# Residue by residue: a 63-residue minibinder against a 4-vinyl reductase domain protein

The target is the 4-vinyl reductase 4VR domain-containing protein from Gemmatimonadota.

Target sequence: MNTIAAPARFLQVPASLLASVRTAVVGDREPMEAVTVLRQLGYELGEEVYGALQERVQRDFAGVSWAHLDPAEFWRAAASFFSDRGWGTLEFRDLHPAVGALELAGWVEAEAGGGPRGSHLSTGLFTALLERLAGGGMAVMEVPSGTADRTRLLFGRGDVLGQVYEGIRTGQPVEAALAAL

Starting binder sequence: MIKYLKKLINNEEASKENYEKYLEIYKRAKKELEDDDDDDDDDFDLIMFKRNFVKMMEHQLKQ

Predicted structure:
Amino acid sequence: MNTIAAPARFLQVPASLLASVRTAVVGDREPMEAVTVLRQLGYELGEEVYGALQERVQRDFAGVSWAHLDPAEFWRAAASFFSDRGWGTLEFRDLHPAVGALELAGWVEAEAGGGPRGSHLSTGLFTALLERLAGGGMAVMEVPSGTADRTRLLFGRGDVLGQVYEGIRTGQPVEAALAAL
Amino acid sequence: MIKYLKKLINNEEASKENYEKYLEIYKRAKKELEDDDDDDDDDFDLIMFKRNFVKMMEHQLKQ
């Protein structure tokens, strides 16, 4: 029997607390420093979330190893996990063999204020979560979503995402940048 | 899921040329952010995207 980390204790709080925390953490920091702090806080939260999500997946799929759960089943469970906790809607997209995508809608951080634009805390959270799942480094990057009510995160190898970044920077839509890989 | 993620991180071993290109993209983006002394009405999503990419890279380089 594998040892499982103790599940994180969760609080039920108003979503506006996220905006207040972002404001307090950012303070008078320069934008890049604020992004760093937000990502680090998210990364630390993701370490806690990993344990709680692991427990939920083991409960929901009794007897099924992590290694055998396919991505659609996993992300359906993760989507329920985050939805139950008020984060918003999460959906996994298999957009490319080298790049995974998370589509976030009604996402609590995107609707919060209190810092530089972008879901930096969430990006850190998913970085930690995916690194724990993969057992190695995983790059996670928010990209333009094309609509104000959606947040899109890509994940994969850093060098692959660097190529996607370059395509988007030069004016390609995300789909075209992925197709060019 | 775990197999899928490991496939992503092991997919197409980056050549040395790709790694050097990747570092050049990062260095350029970082310098652009450091040299930009105006937060004018340029594409706000692009600025967010560049900041996000630079911080993603810095995390990866510490790994």

Every structure and binding outcome here is a computer estimate based on predicted interfaces; none has been measured.

## Around target Gln163 and Tyr165

Trial 1 made one substitution, N18E, in the binder loop leading into helix 2. The variant is predicted to bind better than the starting design, and it became the baseline. The contacts don't explain why: the binder's Asn18 had only grazed target Gln163, and Glu18 sat near target Asp159, a like charge that should be mildly unfavorable.

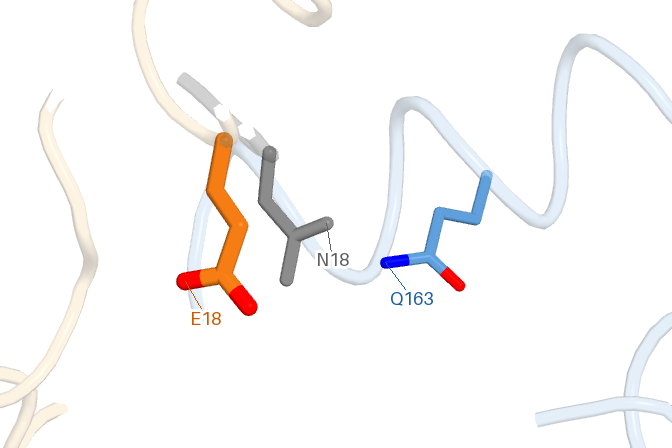
Close-up of N18E with target Gln163; the old side chain is gray, the new one orange and the target's residues blue. The close-ups each come from a single predicted structure, whose polar contacts are dashed; some don't hold up in repeat predictions, and the text doesn't count them.

Trial 2 combined K6R in binder helix 1, L33S in helix 2 and F53I in helix 3. Predicted binding was far worse, so the baseline stood. Lys6 had hydrogen-bonded to the backbone of target Ala134, a contact Arg6 all but lost. Ser33 scarcely reached target Met32, where Leu33 had packed, and Ile53 kept target Tyr165 but lost Gly162. The shared loss of hydrophobic surface at 33 and 53 may have contributed, though the three effects can't be separated.

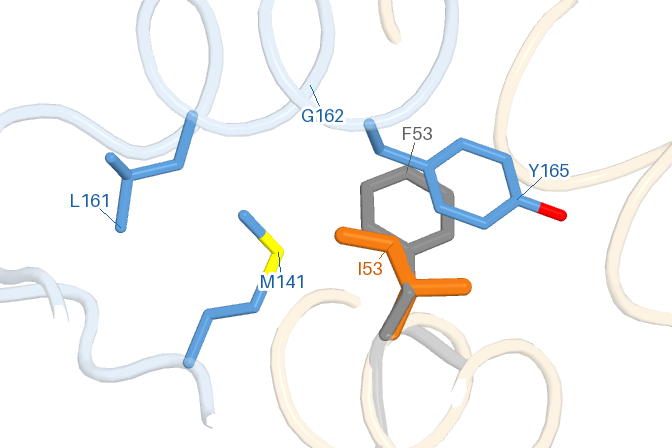
Close-up of F53I with target Met141, Leu161, Gly162 and Tyr165.

Trial 3 tested E17F, next to residue 18 in the same binder loop. The modelled interface improved, and the variant became the new baseline. Glu17 had made no steady contact with the target, whereas Phe17 packed against target Gln163. The likely benefit is the larger nonpolar surface, which gave an idle position something to cover.

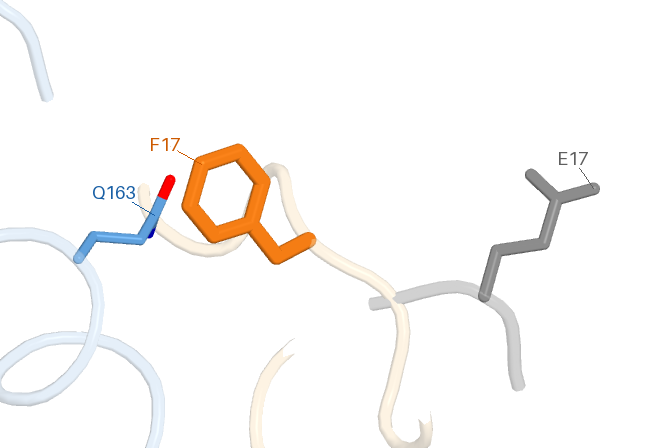
Close-up of E17F with target Gln163, the old binder laid onto the new pose.

Trial 4 tested K50M in binder helix 3. This variant was inferior by the score, and the baseline was kept. On contacts alone the result is surprising: Lys50 had only brushed target Tyr165, while Met50 packed on both Tyr165 and Arg169. The listed contacts don't account for the loss.

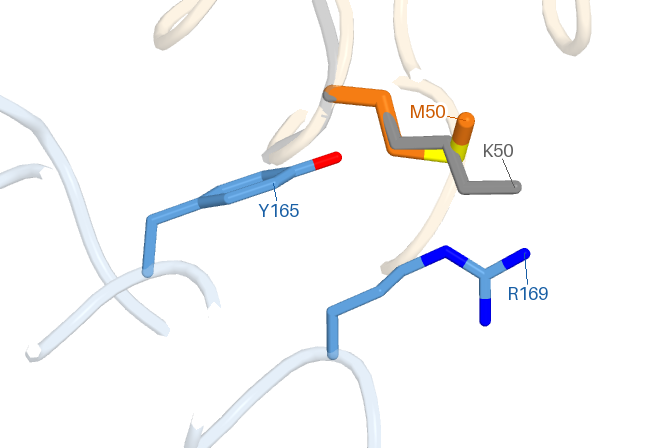
Close-up of K50M with target Tyr165 and Arg169.

## The Arg117 loop and the Tyr165–Arg169 helix

Trial 5 paired M48E with R51Y, both in binder helix 3. The modelled interaction became much weaker, and the baseline was unchanged. Met48 had packed on target Arg117, Gly118 and Glu142. Glu48 gained hydrogen bonds to target His120 and the Gly118 backbone but no longer packed on Glu142, while Tyr51 added target Val35 to the Pro31 and Met32 contacts of Arg51. One possible cost is an acidic group placed in a region that includes the target's own Glu142.

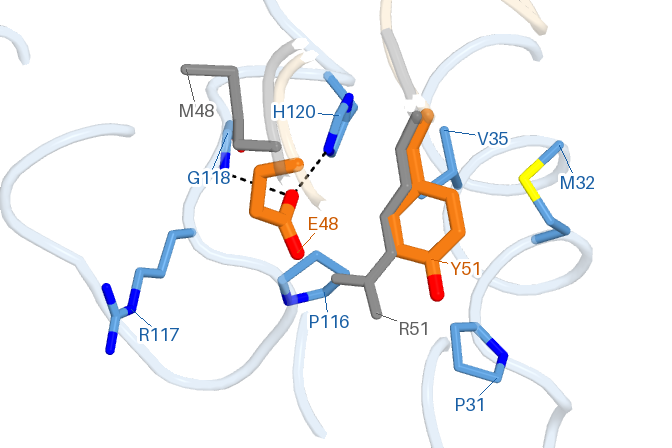
Close-up of M48E and R51Y with target Pro31, Met32, Val35, Arg117, Gly118 and His120, among others.

Trial 6 tested A29M in binder helix 2. The variant is predicted to bind worse, so it was not carried forward. Ala29 had packed on target Tyr165; Met29 held that contact and reached Arg169 as well. Meanwhile, the binder's Arg28 lost its salt bridge with target Glu166, and Phe53 lost target Met141. The longer side chain may simply be too bulky for this spot.

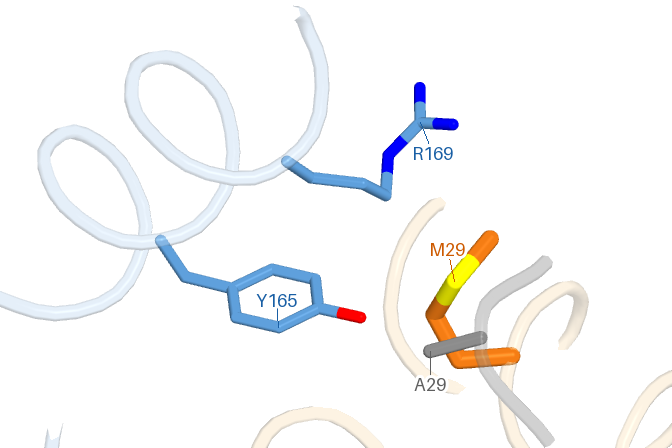
Close-up of A29M with target Tyr165 and Arg169.

Trial 7 joined D45F to F53V, both in binder helix 3. Predicted binding was greatly reduced, and the baseline remained in place. Asp45 had formed a salt bridge with target Arg117, whereas Phe45 found no steady partner. Val53 still packed on target Met141 and Tyr165 but no longer on Gly162. Lost charge pairing at 45 is a plausible contributor, as is the smaller side chain at 53.

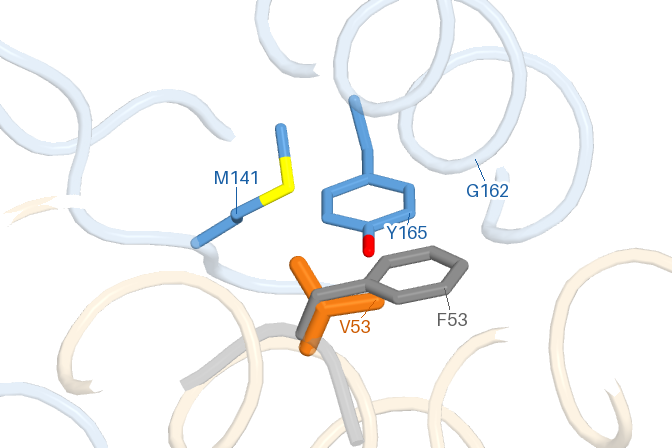
Close-up of F53V with target Met141, Gly162 and Tyr165.

## The Gly158–Gln163 turn and neighboring loops

Trial 8 combined E12D, in the loop after binder helix 1, with Y22R in helix 2. By the score, the pair was far inferior to the baseline, which stayed as it was. Glu12 had barely met target Arg157, and the shorter Asp12 missed it. Tyr22 had hydrogen-bonded to the backbone of target Asp159 and packed on Gly162; Arg22 lost both, though it still packed on Asp159 and picked up Gly158. The missing hydrogen bond may be part of the cost.

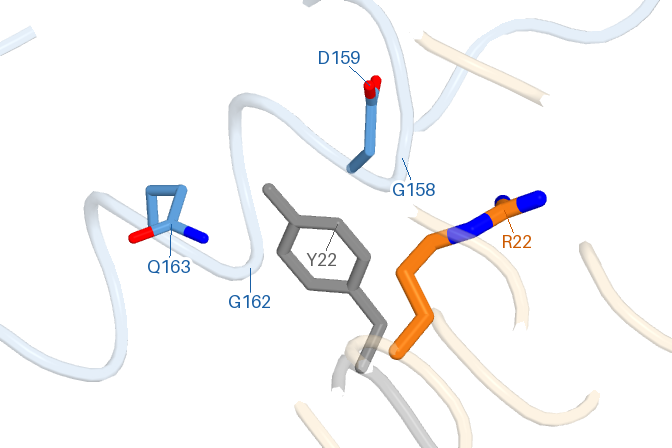
Close-up of Y22R with target Gly158, Asp159, Gly162 and Gln163.

Trial 9 made S15R in the loop between binder helices 1 and 2, together with M48G in helix 3. The modelled interface deteriorated, and the baseline was retained. Ser15 gave up a hydrogen bond to target Asp159, while the backbone of Arg15 bonded to Gln163 instead. Gly48 only skimmed the loop at target Arg117 and Gly118. With no side chain, it probably left uncovered the surface that Met48 had packed against.

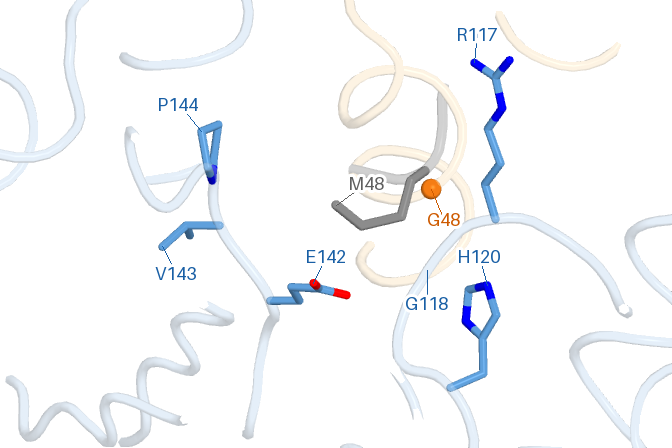
Close-up of M48G with target Arg117, Gly118, His120, Glu142, Val143 and Pro144.

Trial 10 brought together K6Y in binder helix 1 and A14R and K16R in the following loop. The triple variant is predicted to bind worse, leaving the baseline in force. Tyr6 lost the hydrogen bond that Lys6 had made to the Ala134 backbone of the target. Arg14 packed on target Val160 and Arg157, and the backbone hydrogen bonds from positions 14 and 16 to target Gln163 disappeared. Placing Arg14 against the like-charged Arg157 was probably unhelpful.

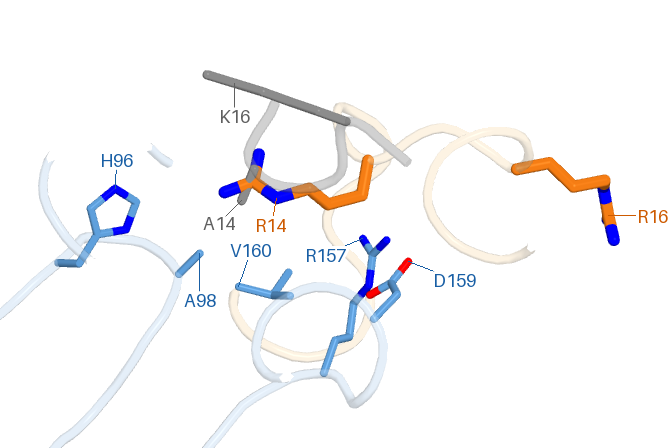
Close-up of A14R and K16R with target His96, Ala98, Arg157, Asp159 and Val160, the old binder laid onto the new pose.

## From the Phe92–Phe155 patch to the Met32 helix

Trial 11 combined Y4H and K7E in binder helix 1 with R51H in helix 3. The modelled interaction was much weaker, and the baseline did not change. Tyr4 had packed on target Pro71, Phe92 and Phe155; His4 kept only Pro71. Glu7 lost a marginal touch on target Pro97, while His51 added Val35 to Pro31 and Met32. The smaller, more polar ring at position 4 seems poorly matched to this aromatic patch.

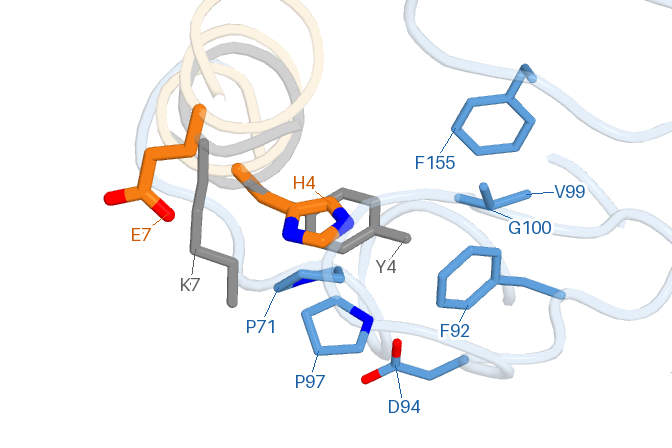
Close-up of Y4H and K7E with target Pro71, Phe92, Pro97, Val99 and Phe155, among others.

Trial 12 combined Y19M in binder helix 2 with F49L and R51Q in helix 3. Predicted binding was improved, and this variant became the baseline. Residue 19 had no steady contact before or after. Leu49 kept target Met141, Val143, Tyr165 and Ile168 but released Pro144, which the binder's Asp45 and Met48 then contacted. Gln51 kept Met32 and let go of Pro31. A smaller residue 49 may have made room for those neighbors, but the gain can't be assigned to one substitution.

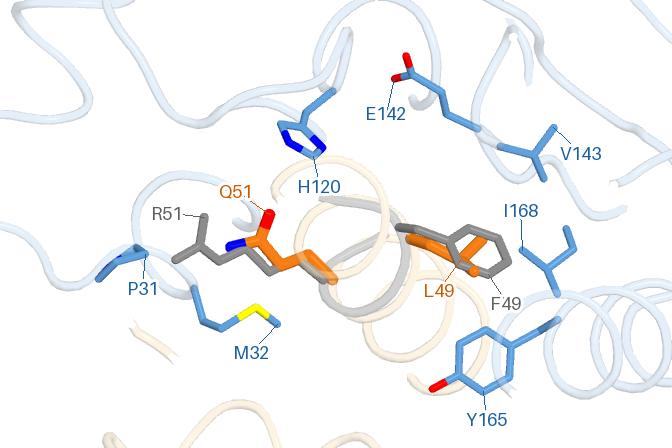
Close-up of F49L and R51Q with target Pro31, Met32, Val143, Tyr165 and Ile168, among others.

## The Gln163 helix, the Phe155 patch and the Glu142 strand

Trial 13 paired F17I, in the binder loop before helix 2, with R28E within that helix. Predicted binding was essentially unchanged, and the baseline was kept. Ile17 still packed on target Gln163, so a nonpolar contact survived. Glu28 lost the salt bridge that Arg28 had made with target Glu166, as expected from its negative charge. Either both changes were tolerated, or one offset the other.

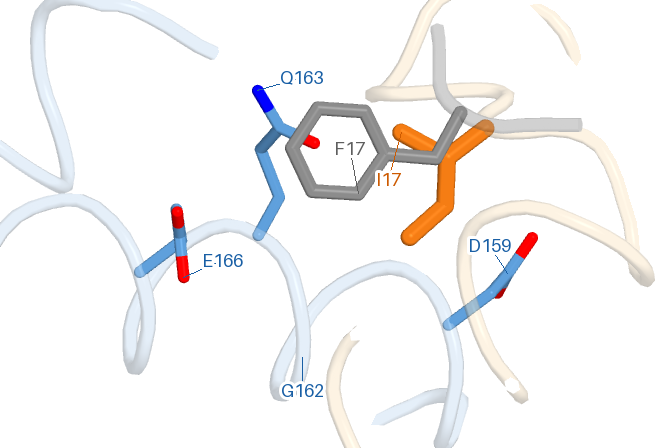
Close-up of F17I with target Asp159, Gly162, Gln163 and Glu166.

Trial 14 grouped L8V in binder helix 1, L33G in helix 2 and L46E in helix 3. The result was inferior by the score, and the baseline held. Val8 kept target Ala98 but lost Val99, Met138 and Phe155. Gly33 hardly met target Met32, and Glu46 lost a faint contact with Ile168. All three substitutions reduced nonpolar surface, a plausible shared cause.

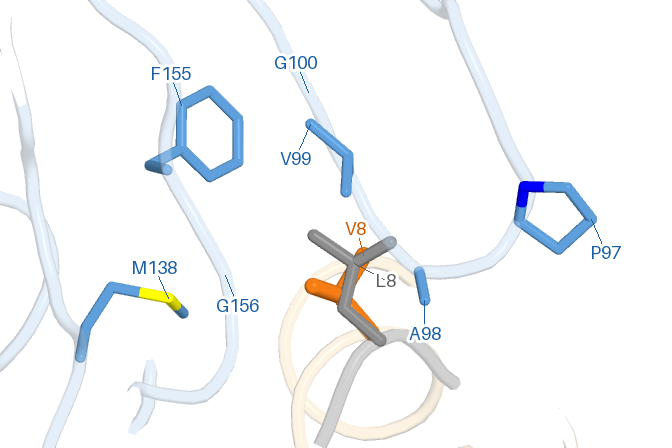
Close-up of L8V with target Ala98, Val99, Met138 and Phe155, among others.

Trial 15 joined A29M in binder helix 2 to L49I in helix 3. Predicted binding was far worse, and the baseline was left alone. Met29 again packed on target Tyr165 and Arg169. Ile49 lost target Met141 and Val143 while gaining Pro144, and the binder's Tyr22 lost its hydrogen bond to the Gly158 backbone. Isoleucine's different branching may fit this surface less well than leucine's, but Met29 came with it.

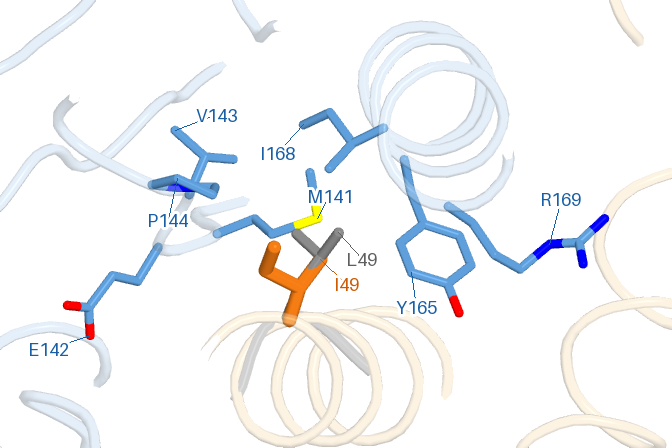
Close-up of L49I with target Met141, Val143, Pro144, Tyr165 and Ile168, among others.

Trial 16 paired Y22Q in binder helix 2 with N52T in helix 3. The modelled interface improved, and the variant replaced the baseline. Gln22 kept a hydrogen bond to the Gly158 backbone of the target but lost the one to Asp159 and the packing on Gly162. Thr52 kept its hydrogen bond to the Glu142 backbone and gave up the one to Arg39. Elsewhere, the binder's Glu12 formed a salt bridge with target Arg157. With losses and gains this mixed, the contacts don't clearly explain the improvement.

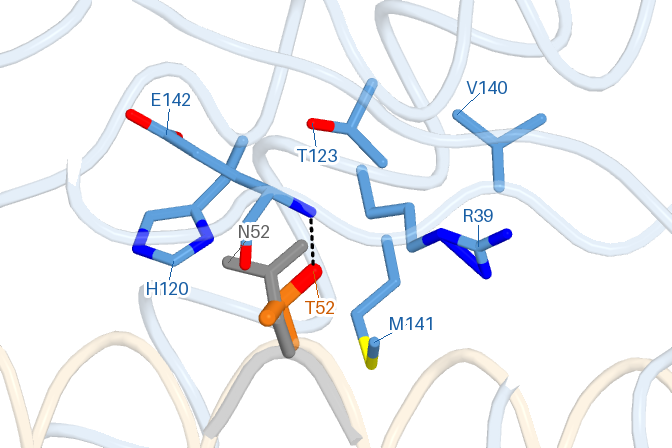
Close-up of N52T with target Arg39, Val140, Met141 and Glu142, among others.

## The final complex

The last variant was the best overall, and is predicted to bind far better than the starting design. It carries N18E, E17F, Y19M, F49L, R51Q, Y22Q and N52T.

Final binder sequence: MIKYLKKLINNEEASKFEMEKQLEIYKRAKKELEDDDDDDDDDFDLIMLKQTFVKMMEHQLKQ

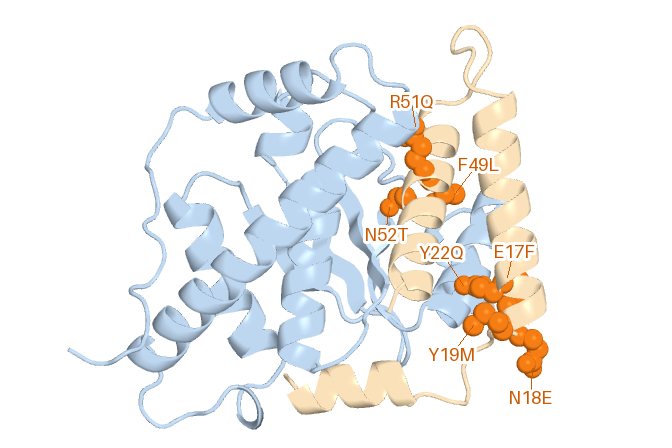
The whole final complex, with the target pale blue, the binder pale orange and the side chains that differ from the start shown as orange spheres.

## What this target wants from a binder

The clearest lessons come from substitutions tested alone. The predictions favor Phe over Glu at binder position 17, against target Gln163, and Glu over Asn at 18, for reasons the contacts don't show. They favor a small Ala at 29 and Lys rather than Met at 50, even though both Met variants touched more of the target.

The remaining lessons are tentative, because the substitutions came in groups. The predictions favor nonpolar side chains where the binder meets nonpolar surface: Tyr4 and Leu8 near target Phe155, Leu33 on Met32, and Phe53 by Tyr165. Met48 also looks worth keeping, since Glu and Gly there both appeared in losing variants. At 49, Leu was in a winning group and Ile in a losing one.

Polar contacts seem to matter in particular places. Lys6 reaches the Ala134 backbone, Asp45 pairs with Arg117, and Gln22 and Thr52 bond to the backbones of Gly158 and Glu142. At 51, Gln appeared in a winning group, Tyr and His in losing ones. The Arg28 salt bridge with Glu166 may be less critical, since a variant without it scored about the same.

The predictions advise against trimming nonpolar side chains at these contacts, adding bulk at 29, or placing positive charge beside target Arg157. They also caution that more contacts do not guarantee a better design.